Student: The target is a stress-response A/B barrel domain-containing protein from Eurotiales.

Target sequence: MAITHVVIFSFKPDISDTDREHALNSLREIKDKALHPTTGKPLAKSLTGGKNNSPKNFNQKGYQYAFTWEFDSAEDCDYYTFKDPYHSLITPVVLNAVKNVIVVDYTPGEW

Starting minibinder: SEERERELREFTEAFYAAARDLAEAEGKPREYLIERLEELERALDRFEALRREMGLPVNLTLEGALNFYYSSGMISEATYERGQEYVEERRAAQ

Folding the sequences together gives this model.
């Protein structure tokens, strides 16, 4: 069953432009670099992301970016999260940079 | 390489195991929490060494790991605050 993996975050207020761009670039590269171990194809069927453009009164908590991965299965999502070497490799670049993060996984159409 | 991928996977396993161990340290004596934090520090130090060998100049700090564990809901606020006290004590001792 398909999994939608959503990550919403804000950067630390004192982050440099260089560190911010490095974290964003690392995240954007996940589709091409986090590969299924047996097929060599991307683990994520799709990856989209962008800057939060919500009106300010909807974003008092200050979240700045959202990324959404689509996986064909929970197995692929779990491998990405817990086993994938590229995900491990970029962890410091991303986690040192963020202030707050929300992670939500769901199966599309299951309420 | 296969060895490098194994080392990266070993770090990720240790990283998430540390979150679980810290969550389980809630209500335990401070010495138990410190041991769990020292284990996490050793995993982070080994990961930094691996990254340096790979020519990658960024390390994951203990503070950064704790911020992520708390912000993502893997540890309670109480455990997070106790962990940050340890970070500050280590910083002051240097």
């Amino acid at each position: 069953m398909a999994i939608t993996h959503v990550v919403i975050f804000s950067f630390k207020p004192d982050i440099s432009d260089t560190d911010r761009e490095h974290a964003l670039n690392s995240l954007r590269e996940i589709k091409d670099k986090a590969l299924h171990p047996t097929t060599g194809k991307p683990l994520a069927k799709s990856l989209t992301g962008g800057k939060n453009n919500s009106p300010k009164n909807f974003n008092q908590k200050g979240y700045q970016y959202a990324f959404t991965w689509e996986f064909d299965s929970a197995e692929d999502c779990d491998y990405y999260t817990f086993k994938d070497p590229y995900h491990s490799l970029i962890t410091p670049v991303v986690l040192n940079a963020v202030k707050n993060v929300i992670v939500v996984d769901y199966t599309p159409g299951e309420w | 390489s296969e060895e490098r991928e194994r080392e990266l996977r070993e770090f990720t396993e240790a990283f998430y195991a540390a979150a679980r161990d810290l969550a389980e340290a809630e209500g335990k004596p401070r010495e138990y929490l410190i041991e769990r934090l020292e284990e996490l520090e050793r995993a982070l130090d080994r990961f930094e060494a691996l990254r340096r060998e790979m020519g990658l100049p960024v390390n994951l700090t203990l503070e950064g790991a704790l911020n992520f564990y708390y912000s993502s809901g893997m540890i309670s606020e109480a455990t997070y605050e106790r962990g940050q006290e340890y970070v500050e004590e280590r910083r002051a001792a240097q």

All structures and binding effects here are model predictions, so experiments might show otherwise.

The first round is Y16S, replacing a binder tyrosine that rests on target Phe82. What happens?

Tutor: Predicted affinity decreases, and the binder can no longer be placed reliably. Serine is probably too small to stand in for a ring against Phe82. The starting design remains the parent, the design each round builds on.

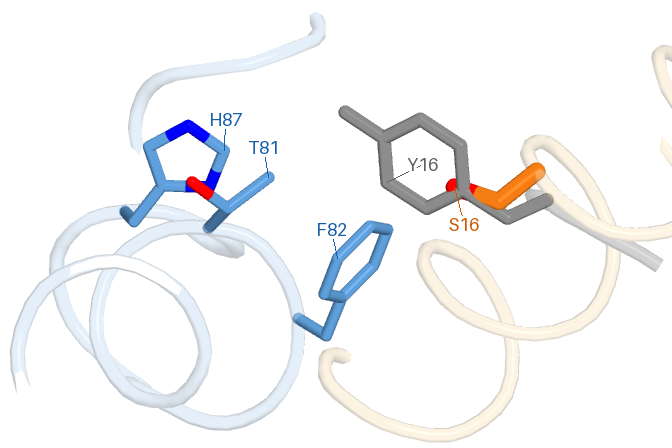
Y16S beside target Thr81, Phe82 and His87, with the old side chain gray, the new one orange and target residues blue. Here and below, any dashes link polar atoms that lie close in one sampled model; some don't hold up in repeat predictions, and the text doesn't count them.

Student: What about T12N+R51M+V58L?

Tutor: Binder Thr12 touches target Phe82 and hydrogen-bonds to Ser88. Binder Arg51 bonds to the target's Leu89 backbone and meets Pro92, while binder Val58 covers Pro92 and Val93.

Predicted affinity increases greatly, making this the parent. Asn12 hydrogen-bonds to target Thr91 and the Thr81 backbone, Met51 lies against Leu89 and Pro92, and Leu58 also reaches Asn96. An amide bridging polar groups and more hydrophobic coverage could both contribute, but their effects aren't separated.

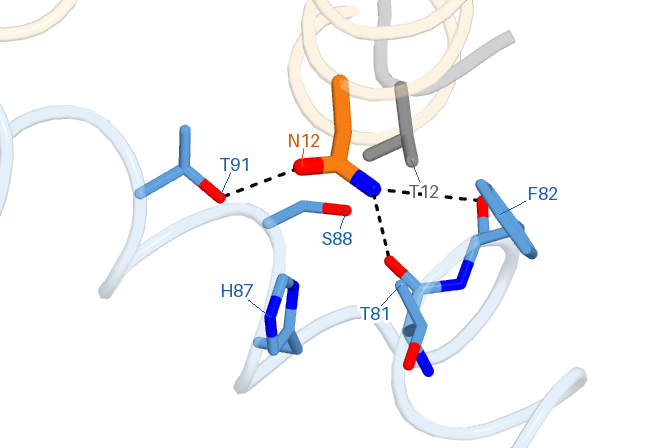
T12N among target Thr81, Phe82, Ser88 and Thr91.

Student: In E5W+F11S+F15V, binder Glu5 starts on target Pro85, binder Phe11 grazes target Thr91, and binder Phe15 covers target Thr91 and Leu95. How does it fare?

Tutor: It is predicted to be very damaging, and no dependable binding arrangement emerges. Losing two aromatic rings may strip packing from both the interface and the binder's core, though the tryptophan could also matter.

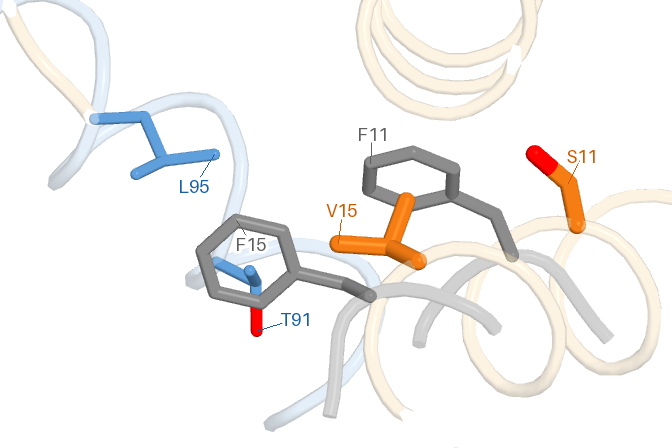
F15V+F11S overlaid on the parent's pose, near target Thr91 and Leu95.

Student: And F47M, where the binder's second helix sets a phenylalanine against target Pro92?

Tutor: This is expected to help a great deal, and it is carried forward. Met47 keeps that contact. Binder Phe11 now meets Pro92 too, and binder Leu8 meets target Ser88, although binder Met51 leaves target Leu89. Flexible methionine may let its neighbors settle around the proline better than a rigid ring does.

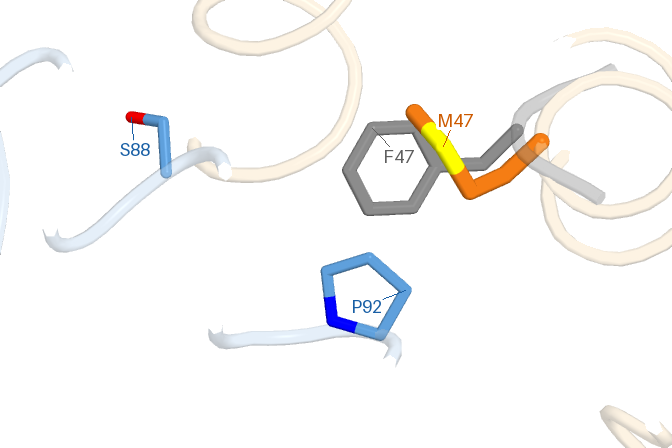
F47M next to target Ser88 and Pro92.

Student: Next is R9Q+L44Y+N67D. What do those residues touch?

Tutor: Very little: binder Arg9 brushes target Lys83 and Ser88, binder Leu44 target Leu95, and binder Asn67 target Lys99 and Asn100. Predicted affinity is essentially unchanged, so the parent stays. Gln9 hydrogen-bonds to target Ser88 and the Phe82 backbone, and Asp67 forms a salt bridge with Lys99. Such bonds may only repay the cost of displacing water.

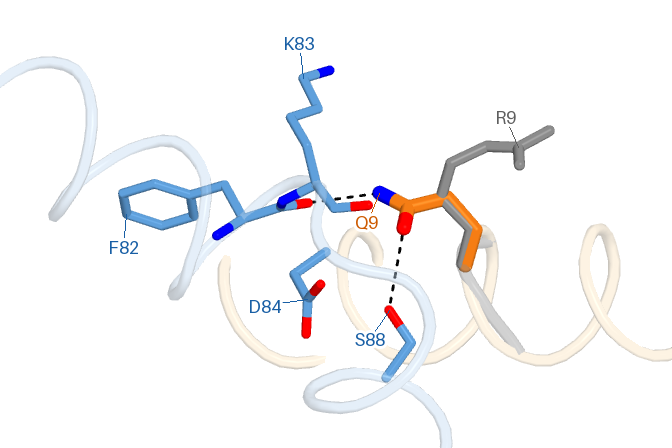
R9Q near target Phe82, Lys83 and Ser88.

Student: L8A+R9Q repeats the glutamine and shortens binder Leu8, which lies on target Ser88 and Leu89. What follows?

Tutor: The pair is predicted to be advantageous and becomes the parent. Ala8 keeps both contacts, while Gln9 bonds to the target's Lys83 backbone and touches Pro85. Binder Asn12 gains a bond to the target's Phe82 backbone. Perhaps alanine lets the helix sit closer, but neither replacement is tested alone.

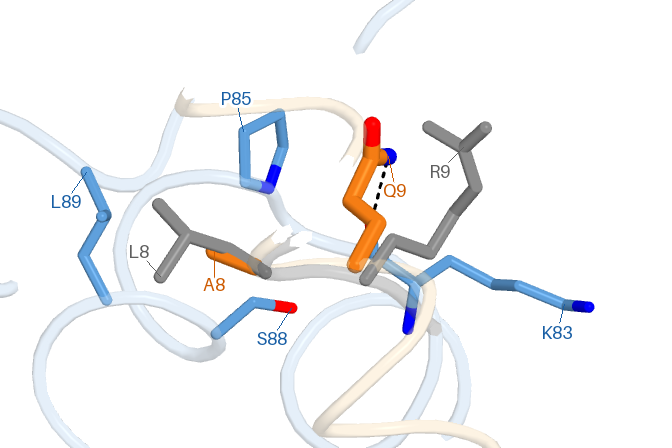
L8A+R9Q facing target Lys83, Pro85, Ser88 and Leu89.

Student: How about L56Q+L60V+G64W?

Tutor: The binder's loop residue Leu56 touches target His22, its strand residue Leu60 spans target Pro92, Leu95 and Asn96, and its Gly64 skims Leu95. Predicted affinity decreases sharply. Gln56 hydrogen-bonds to His22 and Trp64 meets Leu95, but Val60 hardly reaches the target, and binder Phe11 and Phe15 lose contacts. The shorter valine or crowding by tryptophan could be responsible.

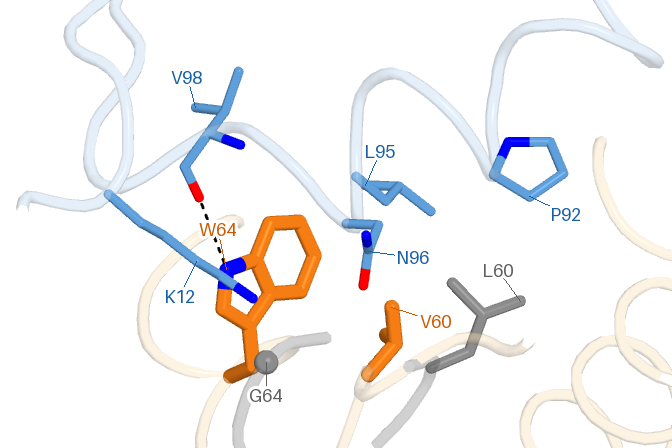
L60V+G64W near target Pro92, Leu95 and Asn96.

Student: L60R changes only that leucine on target Pro92, Leu95 and Asn96. What does it do?

Tutor: It is expected to hurt badly. Arg60 retains only Leu95 of those partners and sits near target Lys12, while binder Leu58 loses target Pro92 and Val93. Repulsion between positive charges probably compounds the poorer hydrophobic fit.

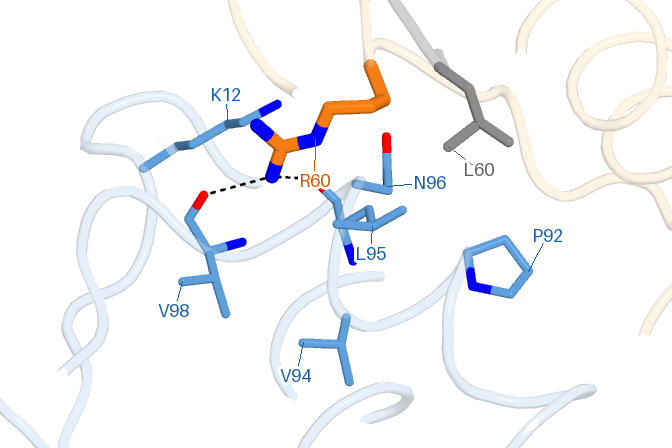
L60R with target Lys12, Pro92, Leu95 and Asn96.

Student: L56S+G64F+F68W revisits the positions by target His22 and Leu95, and changes binder Phe68, which covers target Leu95 and Val101. The result?

Tutor: Predicted affinity decreases. Ser56 nearly loses His22, Phe64 meets target Lys12, and Trp68 trades Leu95 for target Val94 and Val98. Binder Met51 and Met54 also lose contacts, suggesting that the added bulk shifts the binder, though no replacement can be singled out.

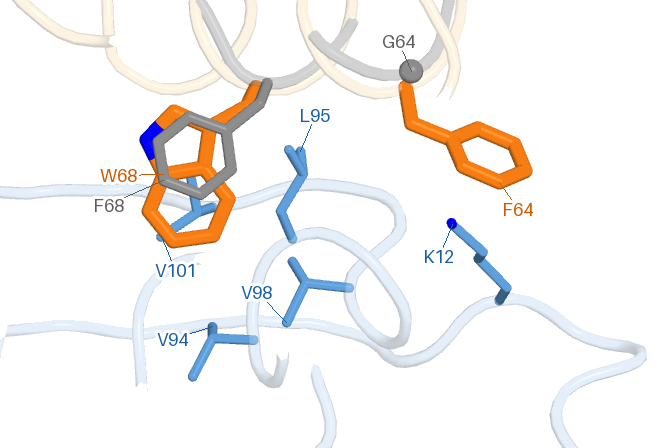
F68W+G64F near target Lys12, Val94, Leu95, Val98 and Val101.

Student: What of R4L+E5S? Binder Arg4 has no lasting partner, and Glu5 rests on target Pro85.

Tutor: The pair is predicted to be tolerated, with no gain, and isn't kept. Leu4 reaches target Leu89, but Ser5 only grazes Pro85, and binder Asn12, Met51 and Met54 give up contacts. The gains and losses may cancel.

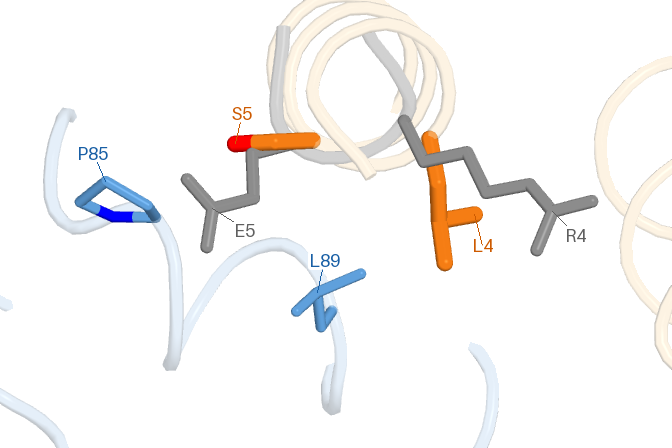
E5S+R4L beside target Pro85 and Leu89.

Student: And Q9I+F15W?

Tutor: Binder Gln9 bonds to the target's Lys83 backbone and touches Pro85, while binder Phe15 lies on target Thr91 and Leu95. Predicted affinity holds about level, and the parent stands. Ile9 keeps Pro85 without the hydrogen bond, and Trp15 keeps both partners. That bond seems dispensable, and another aromatic appears to serve at 15.

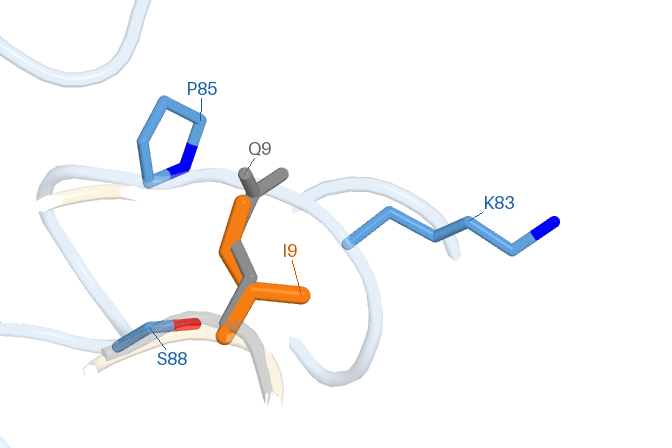
Q9I by target Lys83, Pro85 and Ser88.

Student: E5K+Q9R+N59M alters both binder residues on target Pro85, plus binder Asn59, whose backbone bonds to target Asn96. What is predicted?

Tutor: The combination is expected to hurt. Lys5 still touches Pro85 and Met59 keeps the backbone bond, while Arg9 touches target Lys83 without bonding to it. Added positive charge near that lysine may be unfavorable, but the contacts don't clearly explain the decline.

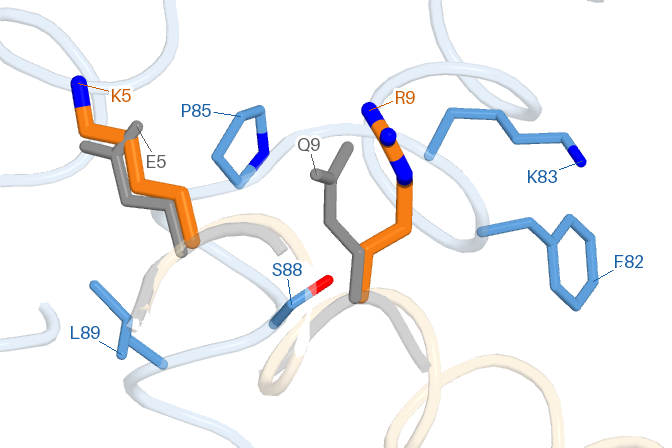
Q9R+E5K near target Phe82, Lys83 and Pro85.

Student: M47A+M51L replaces the two binder methionines on target Pro92. How does that go?

Tutor: There is a large decrease in predicted affinity. Leu51 still meets Pro92, but Ala47 scarcely does, and binder Leu58 loses it. Alanine plausibly leaves a gap beside the proline, although leucine's branched shape may contribute.

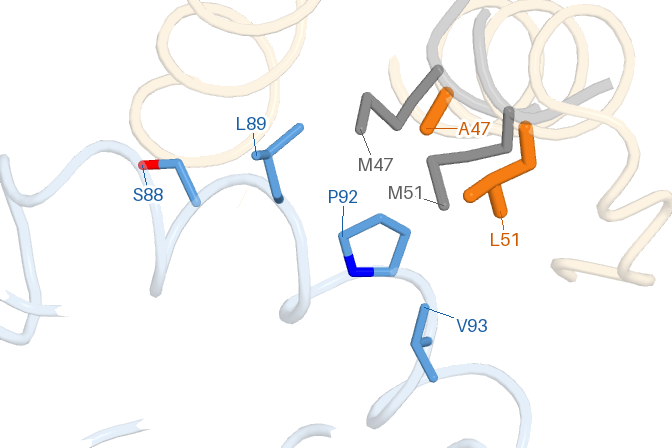
M51L+M47A around target Leu89, Pro92 and Val93.

Student: Then Y16H+M47Y? Binder Tyr16 now touches target Thr81, Phe82 and His87, and Met47 sits on target Pro92.

Tutor: This is predicted to be severely damaging. His16 keeps only Phe82. Tyr47 stays on Pro92, but binder Gln9 and Phe11 lose contacts. A ring at 47 may fit poorly, as phenylalanine apparently does, while histidine covers less surface than tyrosine.

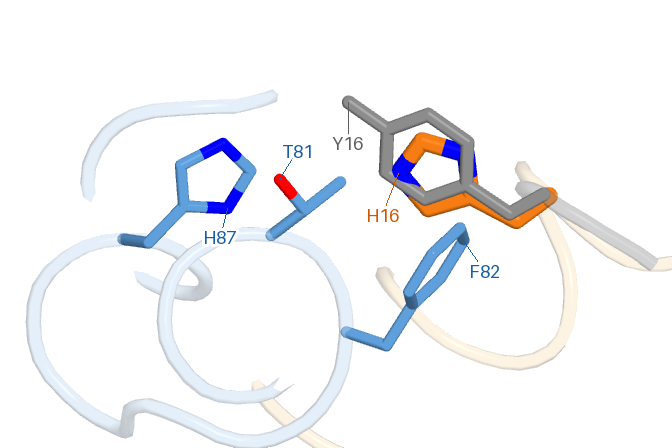
Y16H against target Thr81, Phe82 and His87.

Student: What happens with F68I, at the binder ring over target Leu95 and Val101?

Tutor: Predicted affinity hardly moves, so the parent keeps Phe68. Ile68 touches target Val98 and Val101, and binder Phe11 picks up Leu95. This patch seems to accept a hydrophobic side chain without a ring.

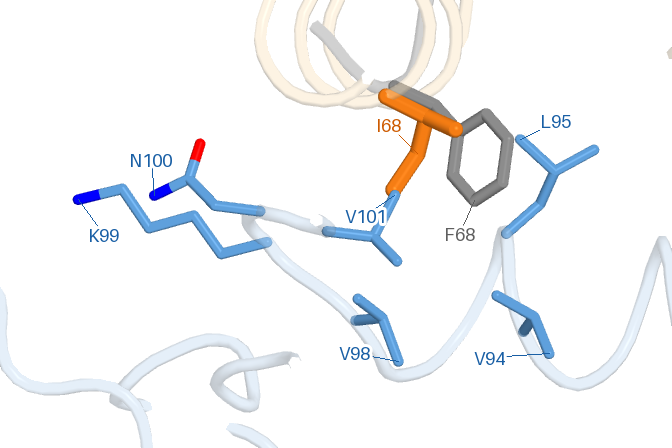
F68I among target Leu95, Val98 and Val101.

Student: And N59H+L60Y+F68W?

Tutor: Binder Asn59 and Leu60 both engage target Asn96, with Leu60 also on Pro92 and Leu95, and binder Phe68 covers Leu95 and Val101. These replacements are expected to hurt greatly. His59 loses the backbone bond and Tyr60 keeps only Pro92, although Trp68 spreads onto target Val94 and Val98. Tyrosine may dislodge the binder's strand, but the cause isn't isolated.

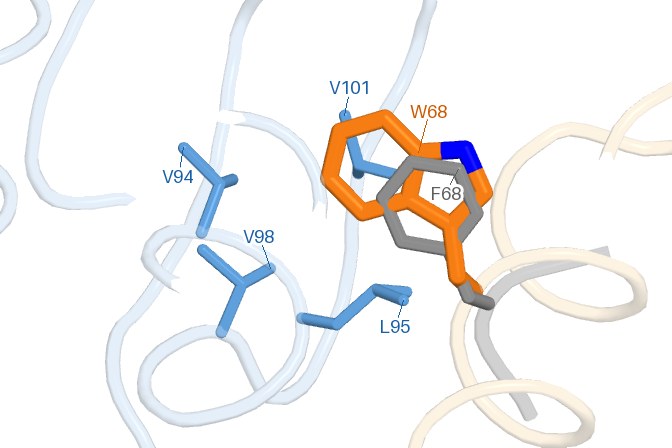
F68W over target Val94, Leu95, Val98 and Val101.

Student: What does Y16S do in the current parent, with the tyrosine on target Thr81, Phe82 and His87?

Tutor: Predicted affinity again decreases. Ser16 just brushes Phe82, and binder Gln9, Asn12 and Phe15 lose contacts too. The large ring likely helps seat the whole first helix.

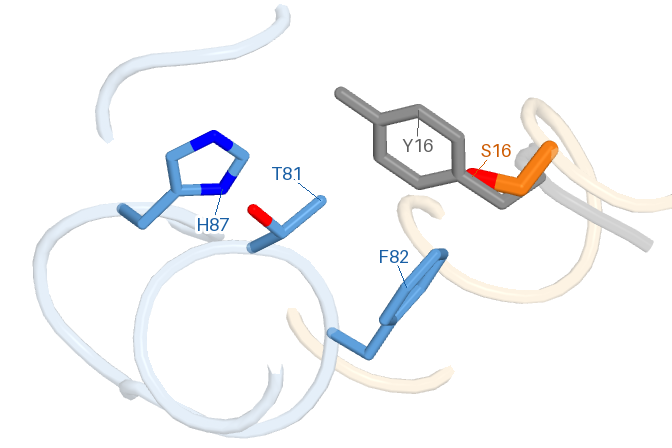
Y16S alongside target Thr81, Phe82 and His87.

Student: Which design comes out best overall?

Tutor: The one carrying L8A+R9Q+T12N+F47M+R51M+V58L, with a confidently modelled interface and predicted affinity far above the start.

Its sequence: SEEREREAQEFNEAFYAAARDLAEAEGKPREYLIERLEELERALDRMEALMREMGLPLNLTLEGALNFYYSSGMISEATYERGQEYVEERRAAQ

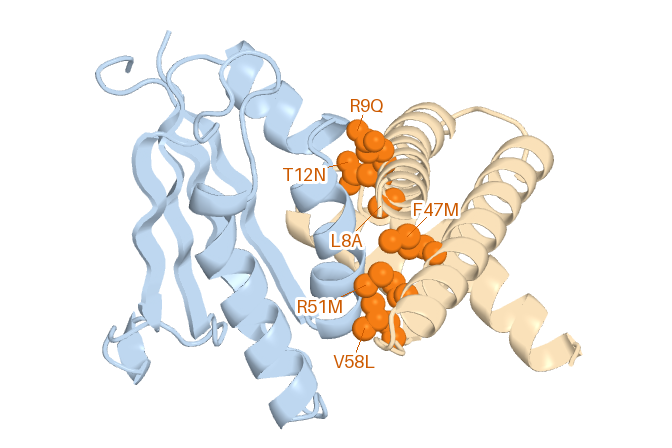
The final complex, with the target pale blue, the binder pale orange and side chains that differ from the start as orange spheres.

Student: So what does this target want from a binder?

Tutor: The predictions favor well-fitted hydrophobic side chains around target Pro92 and Leu95: methionine at binder positions 47 and 51, leucine at 58 and 60, and aromatics at 11 and 15. Toward target Thr81 and Phe82, they favor binder Tyr16 for packing and Asn12 for hydrogen bonds, with small Ala8 and Gln9 nearby. Single replacements support Tyr16, Met47 and Leu60 most directly, while the others rest on combinations.

The favored design also keeps the backbone bond from binder 59 to target Asn96, and a hydrophobic residue at binder 68 over target Val101. The predictions argue against shrinking position 16, an aromatic ring at 47 and positive charge at 60, near target Lys12. Less certainly, they disfavor alanine at 47, valine or tyrosine at 60, and bulky rings at 64.